Scientist: The target is the prophage CP4-57 regulatory protein AlpA, from Vibrionaceae: MFLSSPQSSLLRSAQAASVLGVSKATLYKHIQMGILPASIKMGPGSVAWLESELDAVISARIAGYSESDIKELVSQITAQRKLSFKEAK

The starting design is an 88-residue minibinder: SRRIREIFTRALEQLISENTSEVSPAMARELRRILQEALERHGGDVRAIMREVEREARKAGFPESVVIIAAAAVAMAEWDLIEEGLLN

Modelled complex:
């Protein structure tokens, strides 16, 4: 019934905001607060959000994690982007 | 350009309108002035605009929550510029 495609779902800002249930303005505010992962640069003039990363934050919120725990999760998500690159060479 | 200024202005107004508990009318007036000066000085150089907006808001003594709101407006404007083909 539920389909999850963490490897394939790249979202534009409106889609990212919709998945999170917030306005676009709130999406960017939460990114600046460090409680949502920043966009990924996809190329010149192009950015996107990875749905699996947003889902991880949503799941943490549902589980009742504090704001500081969410900031740490977002930091780990961002760090994982860089670590995955290094391990792939 | 006029379109670039419109996009930044719209973004700031949207952030202000959603955050009236944090941004007083006096703060909003000052944030508008700061943004207009940053746009005049830097044009469409989004990184320079962001740095100046954050610096000037802090210099004005605004709480970090308000600085974050202003930065979010610049970030949203950046995306809107990309979608309109005005930024690479």

How does it sit?

Colleague: All structures and outcomes here are computed, and none is confirmed by measurement. The binder's helix 1 and the following loop meet the target's S23, A25, T26 and K29. Binder helix 4 lies along the target helix carrying K24, Y28, K29 and Q32, and reaches on to R12, G45 and V47.

Scientist: Is a design with L15->Q and M76->L predicted to outperform this parent?

Colleague: No, it underperforms badly. The binder's L15 packs on target A25, and its M76 on K24, A25 and Y28. After the swaps, no reliable pose emerges. Polar glutamine and shorter, branched leucine may both fit this nonpolar patch poorly, but their effects can't be separated.

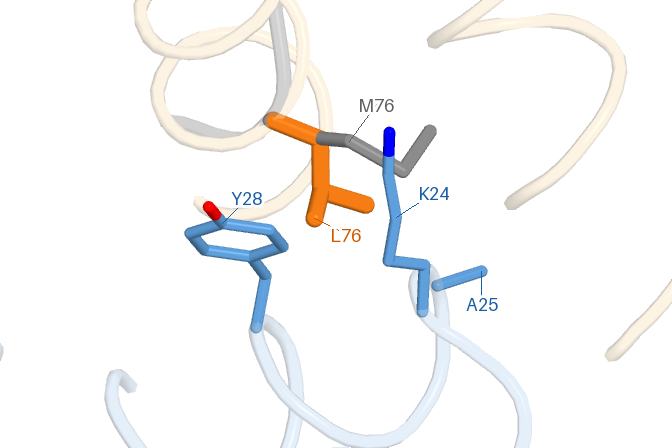
M76->L laid onto the parent's pose by target K24, A25 and Y28, with the old side chain gray, the new orange and target residues blue. In every panel, a dashed line is a polar contact in that particular model; only those that persist from model to model count as bonds in the text.

Scientist: True or false: A72->Y would cost predicted binding.

Colleague: True, a great deal. Binder A72, in helix 4, nestles against target Y28, K29 and Q32. With tyrosine the placement becomes uncertain, probably because a ring can't fit where a methyl group sits.

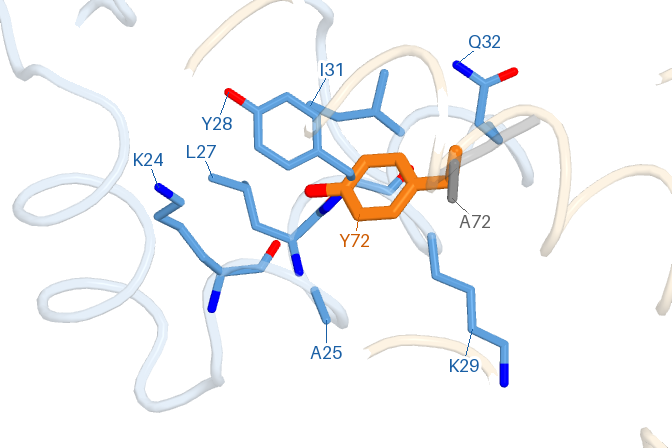
A72->Y laid onto the parent's pose, near target Y28, K29 and Q32.

Scientist: Is the binder expected to be worse after G44->D?

Colleague: No, about the same. This binder loop position makes no lasting target contact as either residue. The starting design remains the parent.

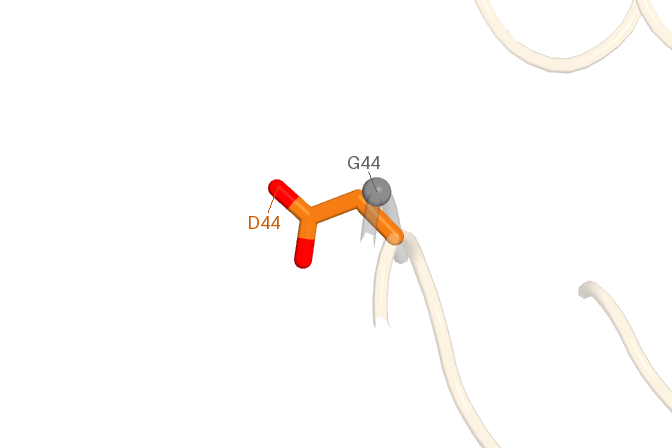
G44->D, with no target residue close enough to show.

Scientist: Would the modelled grip loosen with A71->M and E83->M?

Colleague: Yes, sharply. In binder helix 4, A71 touches target Q32 and E83 forms a salt bridge with R12. The variant has no dependable pose. Added bulk at 71 or lost charge at 83 could be responsible.

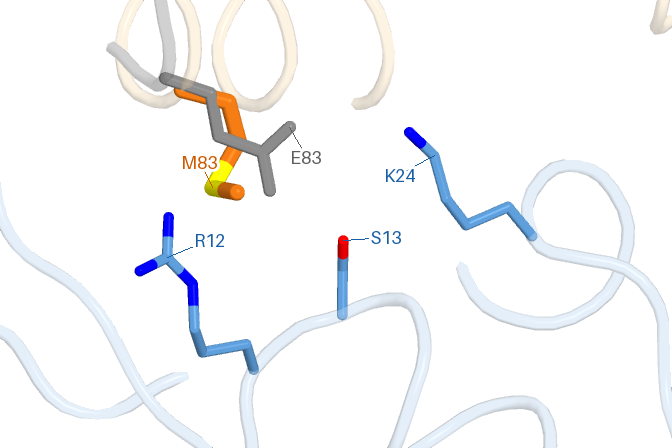
E83->M laid onto the parent's pose, near target R12, S13 and K24.

Scientist: Does a design with A57->L and W79->H beat the parent in the predictions?

Colleague: Yes, it does. Binder position 57, in helix 3, stays off the target. At 79, in helix 4, histidine keeps tryptophan's packing on target Y28 and V47 and adds a hydrogen bond to Y28. That bond plausibly helps, though leucine could contribute through the binder's fold. This becomes the parent.

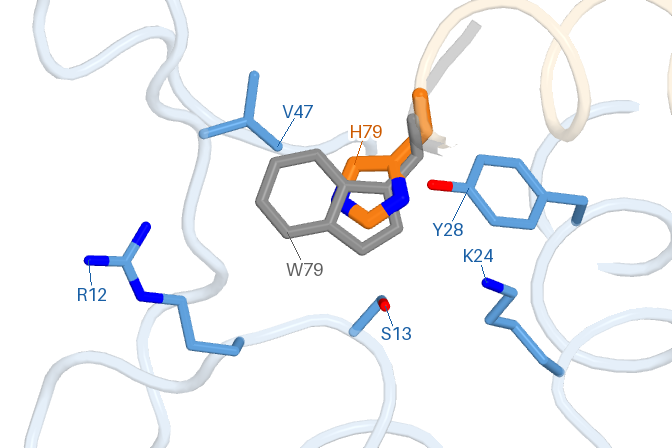
W79->H, with target residues including Y28 and V47.

Scientist: True or false: E18->N with I68->Y would cost predicted binding.

Colleague: True, and heavily. Binder E18, in helix 1, hydrogen-bonds to target S23 and T26, whereas the shorter, neutral asparagine only rests against A25. In helix 4, I68 packs on target Q32, while tyrosine just grazes Q32 and M33. Binder M76 also loses contact with A25. Either swap could drive the decline.

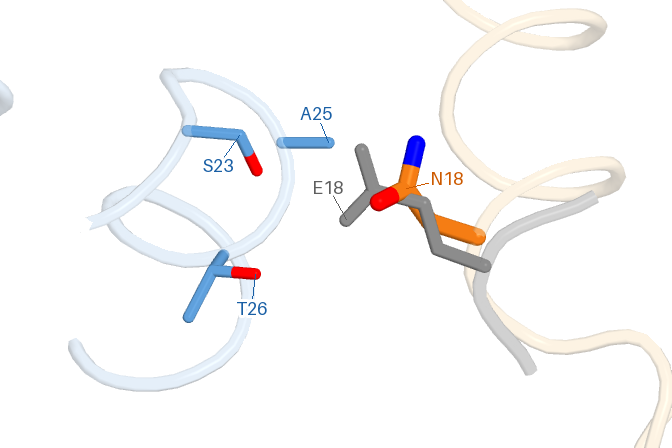
E18->N beside target S23, A25 and T26.

Scientist: Is the binder expected to be worse after A75->S?

Colleague: No, it's about level. In binder helix 4, alanine's packing on target Y28 gives way to a serine hydrogen bond with Q32, apparently an even trade. The parent stays.

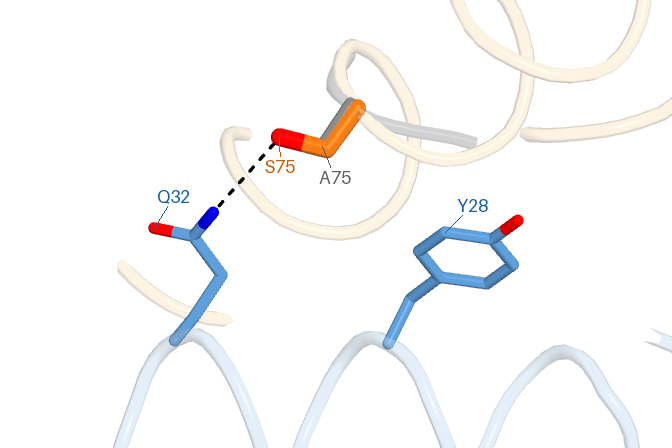
A75->S beside target Y28 and Q32.

Scientist: Would A72->Y loosen the modelled grip of the current parent?

Colleague: Yes, greatly. Binder A72 packs on target Y28 and K29 here, and tyrosine again leaves no convincing pose. The swaps at 57 and 79 seem to make no room for it.

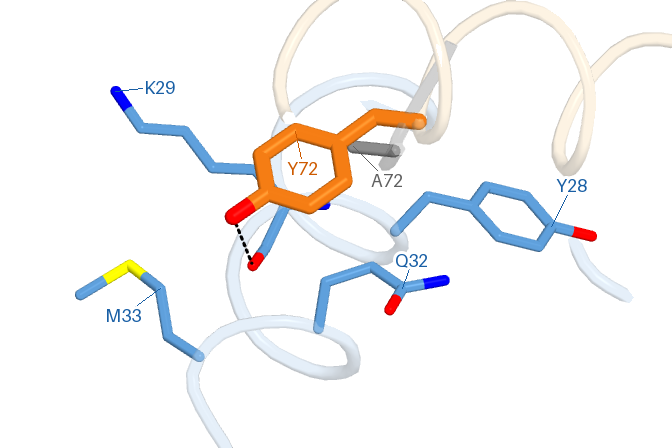
A72->Y among target Y28, K29, Q32 and M33.

Scientist: Is A72->L predicted to outperform the parent?

Colleague: No, it falls far short. Alanine's fit against target Y28 and K29 is replaced by an uncertain placement. Leucine is nonpolar and suits helices, so size is the likely trouble.

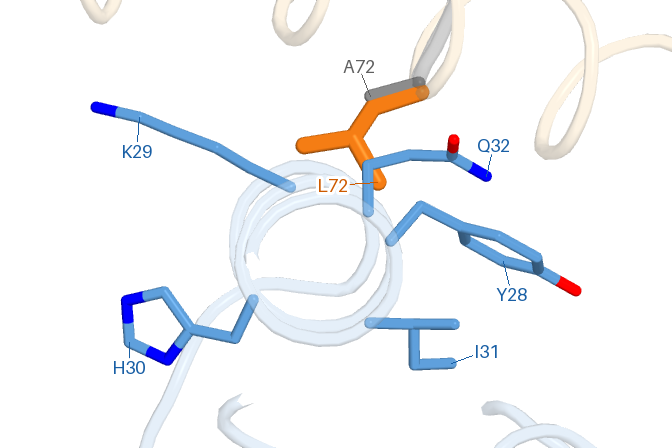
A72->L laid onto the parent's pose, near target Y28, K29 and Q32.

Scientist: True or false: A72->L with N88->Y would cost predicted binding.

Colleague: True, by a wide margin. N88, the binder's last residue, has no stable target contact, and the variant has no trustworthy pose. Leucine at 72 does similar damage alone, and tyrosine at 88 doesn't rescue it.

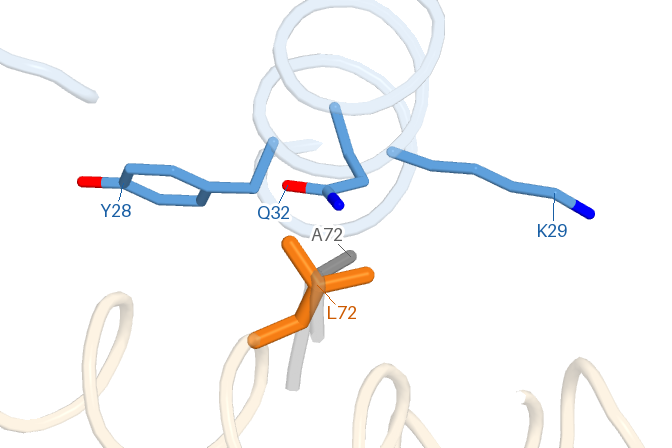
A72->L beside target Y28, K29 and Q32.

Scientist: Is the binder expected to be worse after N88->H?

Colleague: No, much the same. Neither residue holds on to the target from the binder's tail, so the parent is unchanged.

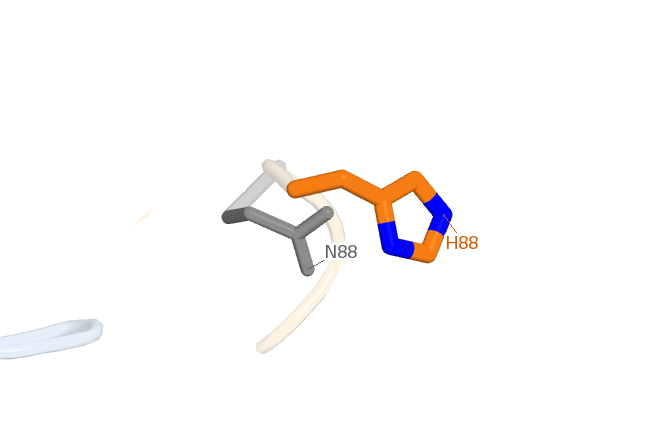
N88->H, with no target residue within drawing range.

Scientist: Would the modelled grip loosen with A72->E and E83->D?

Colleague: Yes, severely. In the parent, binder A72 meets target Y28 and K29, while E83 only brushes S13. The variant finds no settled pose. Glutamate might seem a partner for K29, but it probably crowds the site, as leucine and tyrosine appear to. The shorter acid at 83 may share the blame.

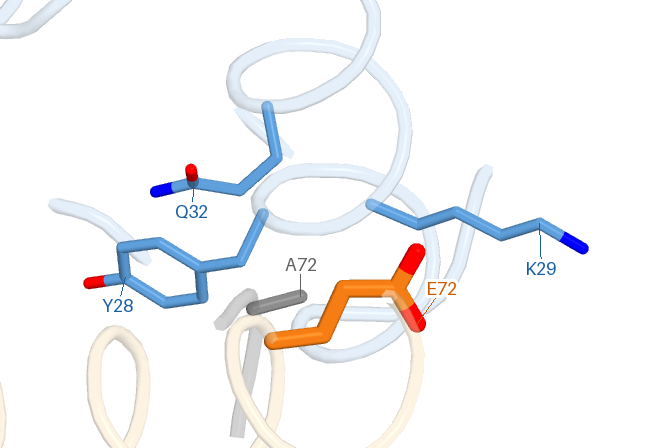
A72->E beside target Y28, K29 and Q32.

Scientist: Do G44->D and A75->S together outperform the parent in the predictions?

Colleague: Yes, they do. Binder D44 stays clear of the target, and S75 only skims Y28 and Q32, where alanine packs on Y28. Each swap alone makes little difference, though G44->D is seen alone only in the starting design. The contacts don't explain the gain. Both swaps enter the parent.

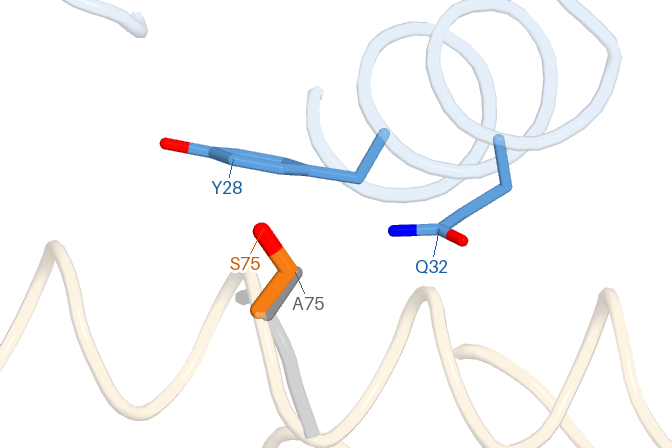
A75->S next to target Y28 and Q32.

Scientist: True or false: E83->W would cost predicted binding.

Colleague: True, it's plainly weaker. Binder E83 lightly touches target R12, S13, G45 and V47, and tryptophan packs on R12 and V47. Binder S75 also gains packing on Y28 and a hydrogen bond to Q32, and H79 reaches W49. So more contact needn't mean a better design. Perhaps an acid suits the area around positively charged R12 better.

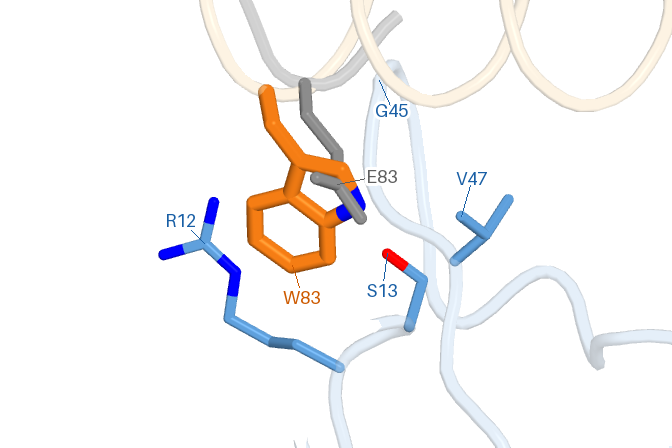
E83->W among target R12, S13, G45 and V47.

Scientist: Is the binder expected to be worse after Q14->H and H79->Y?

Colleague: Yes, far worse. In binder helix 1, Q14 packs on target A25, which histidine hardly reaches. Tyrosine at 79 keeps the packing on Y28 and V47, adds S13 and W49, and hydrogen-bonds to the S13 backbone instead of Y28. Binder N19 also stops packing on K29. The losses may outweigh the additions, but neither swap can be singled out.

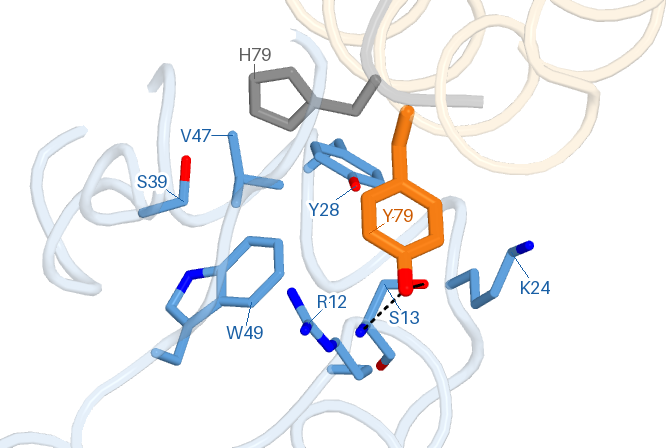
H79->Y among target residues including S13, Y28, V47 and W49.

Scientist: Would the modelled grip loosen with E52->S?

Colleague: No, it tightens. Binder position 52, in helix 3, has no persistent target contact before or after, yet binder I82 gains packing on target S46 and V47. The effect seems indirect, perhaps a small shift of helix 4. The swap is kept.

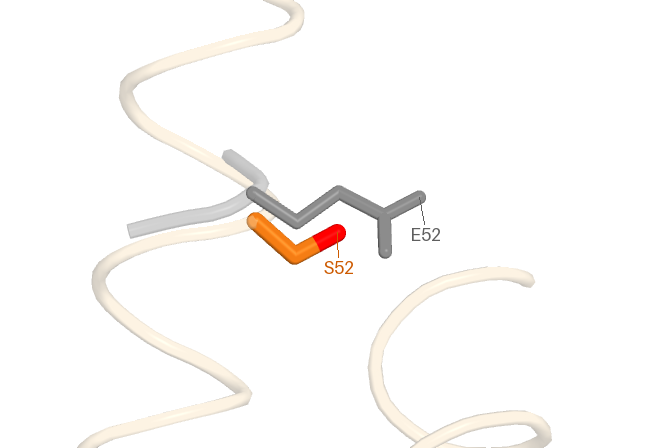
E52->S, with no target residue near enough to appear.

Scientist: Which design comes out best overall?

Colleague: That one, carrying G44->D, E52->S, A57->L, A75->S and W79->H. It has a confidently modelled interface and is predicted to bind far better than the start.

Its sequence is: SRRIREIFTRALEQLISENTSEVSPAMARELRRILQEALERHGDDVRAIMRSVERELRKAGFPESVVIIAAAAVSMAEHDLIEEGLLN

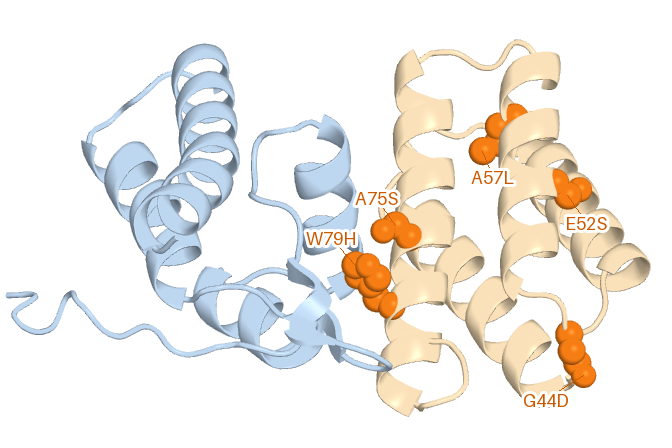
The final complex, with the target pale blue, the binder pale orange and side chains that differ from the start as orange spheres.

Scientist: So what does this target want from a binder?

Colleague: The predictions favor a helix lying close against target Y28 and K29, with alanine at binder position 72. Around it, the best design has small A71 against Q32, small S75 against Y28, and flexible, nonpolar M76 across K24, A25 and Y28. Farther along, H79 both packs and hydrogen-bonds at Y28, I82 covers G45 to V47, D80 pairs with K24, and E83 hydrogen-bonds to S13.

On the other side, binder Q14 and L15 cover target A25, E18 hydrogen-bonds to S23 and T26, and N19 to K29. Support for most individual choices is indirect, coming from paired swaps or contacts alone.

The clearest things to avoid are larger side chains at 72 and tryptophan at 83. The predictions also reward some changes away from the interface, as at 52, so contact alone is an incomplete guide.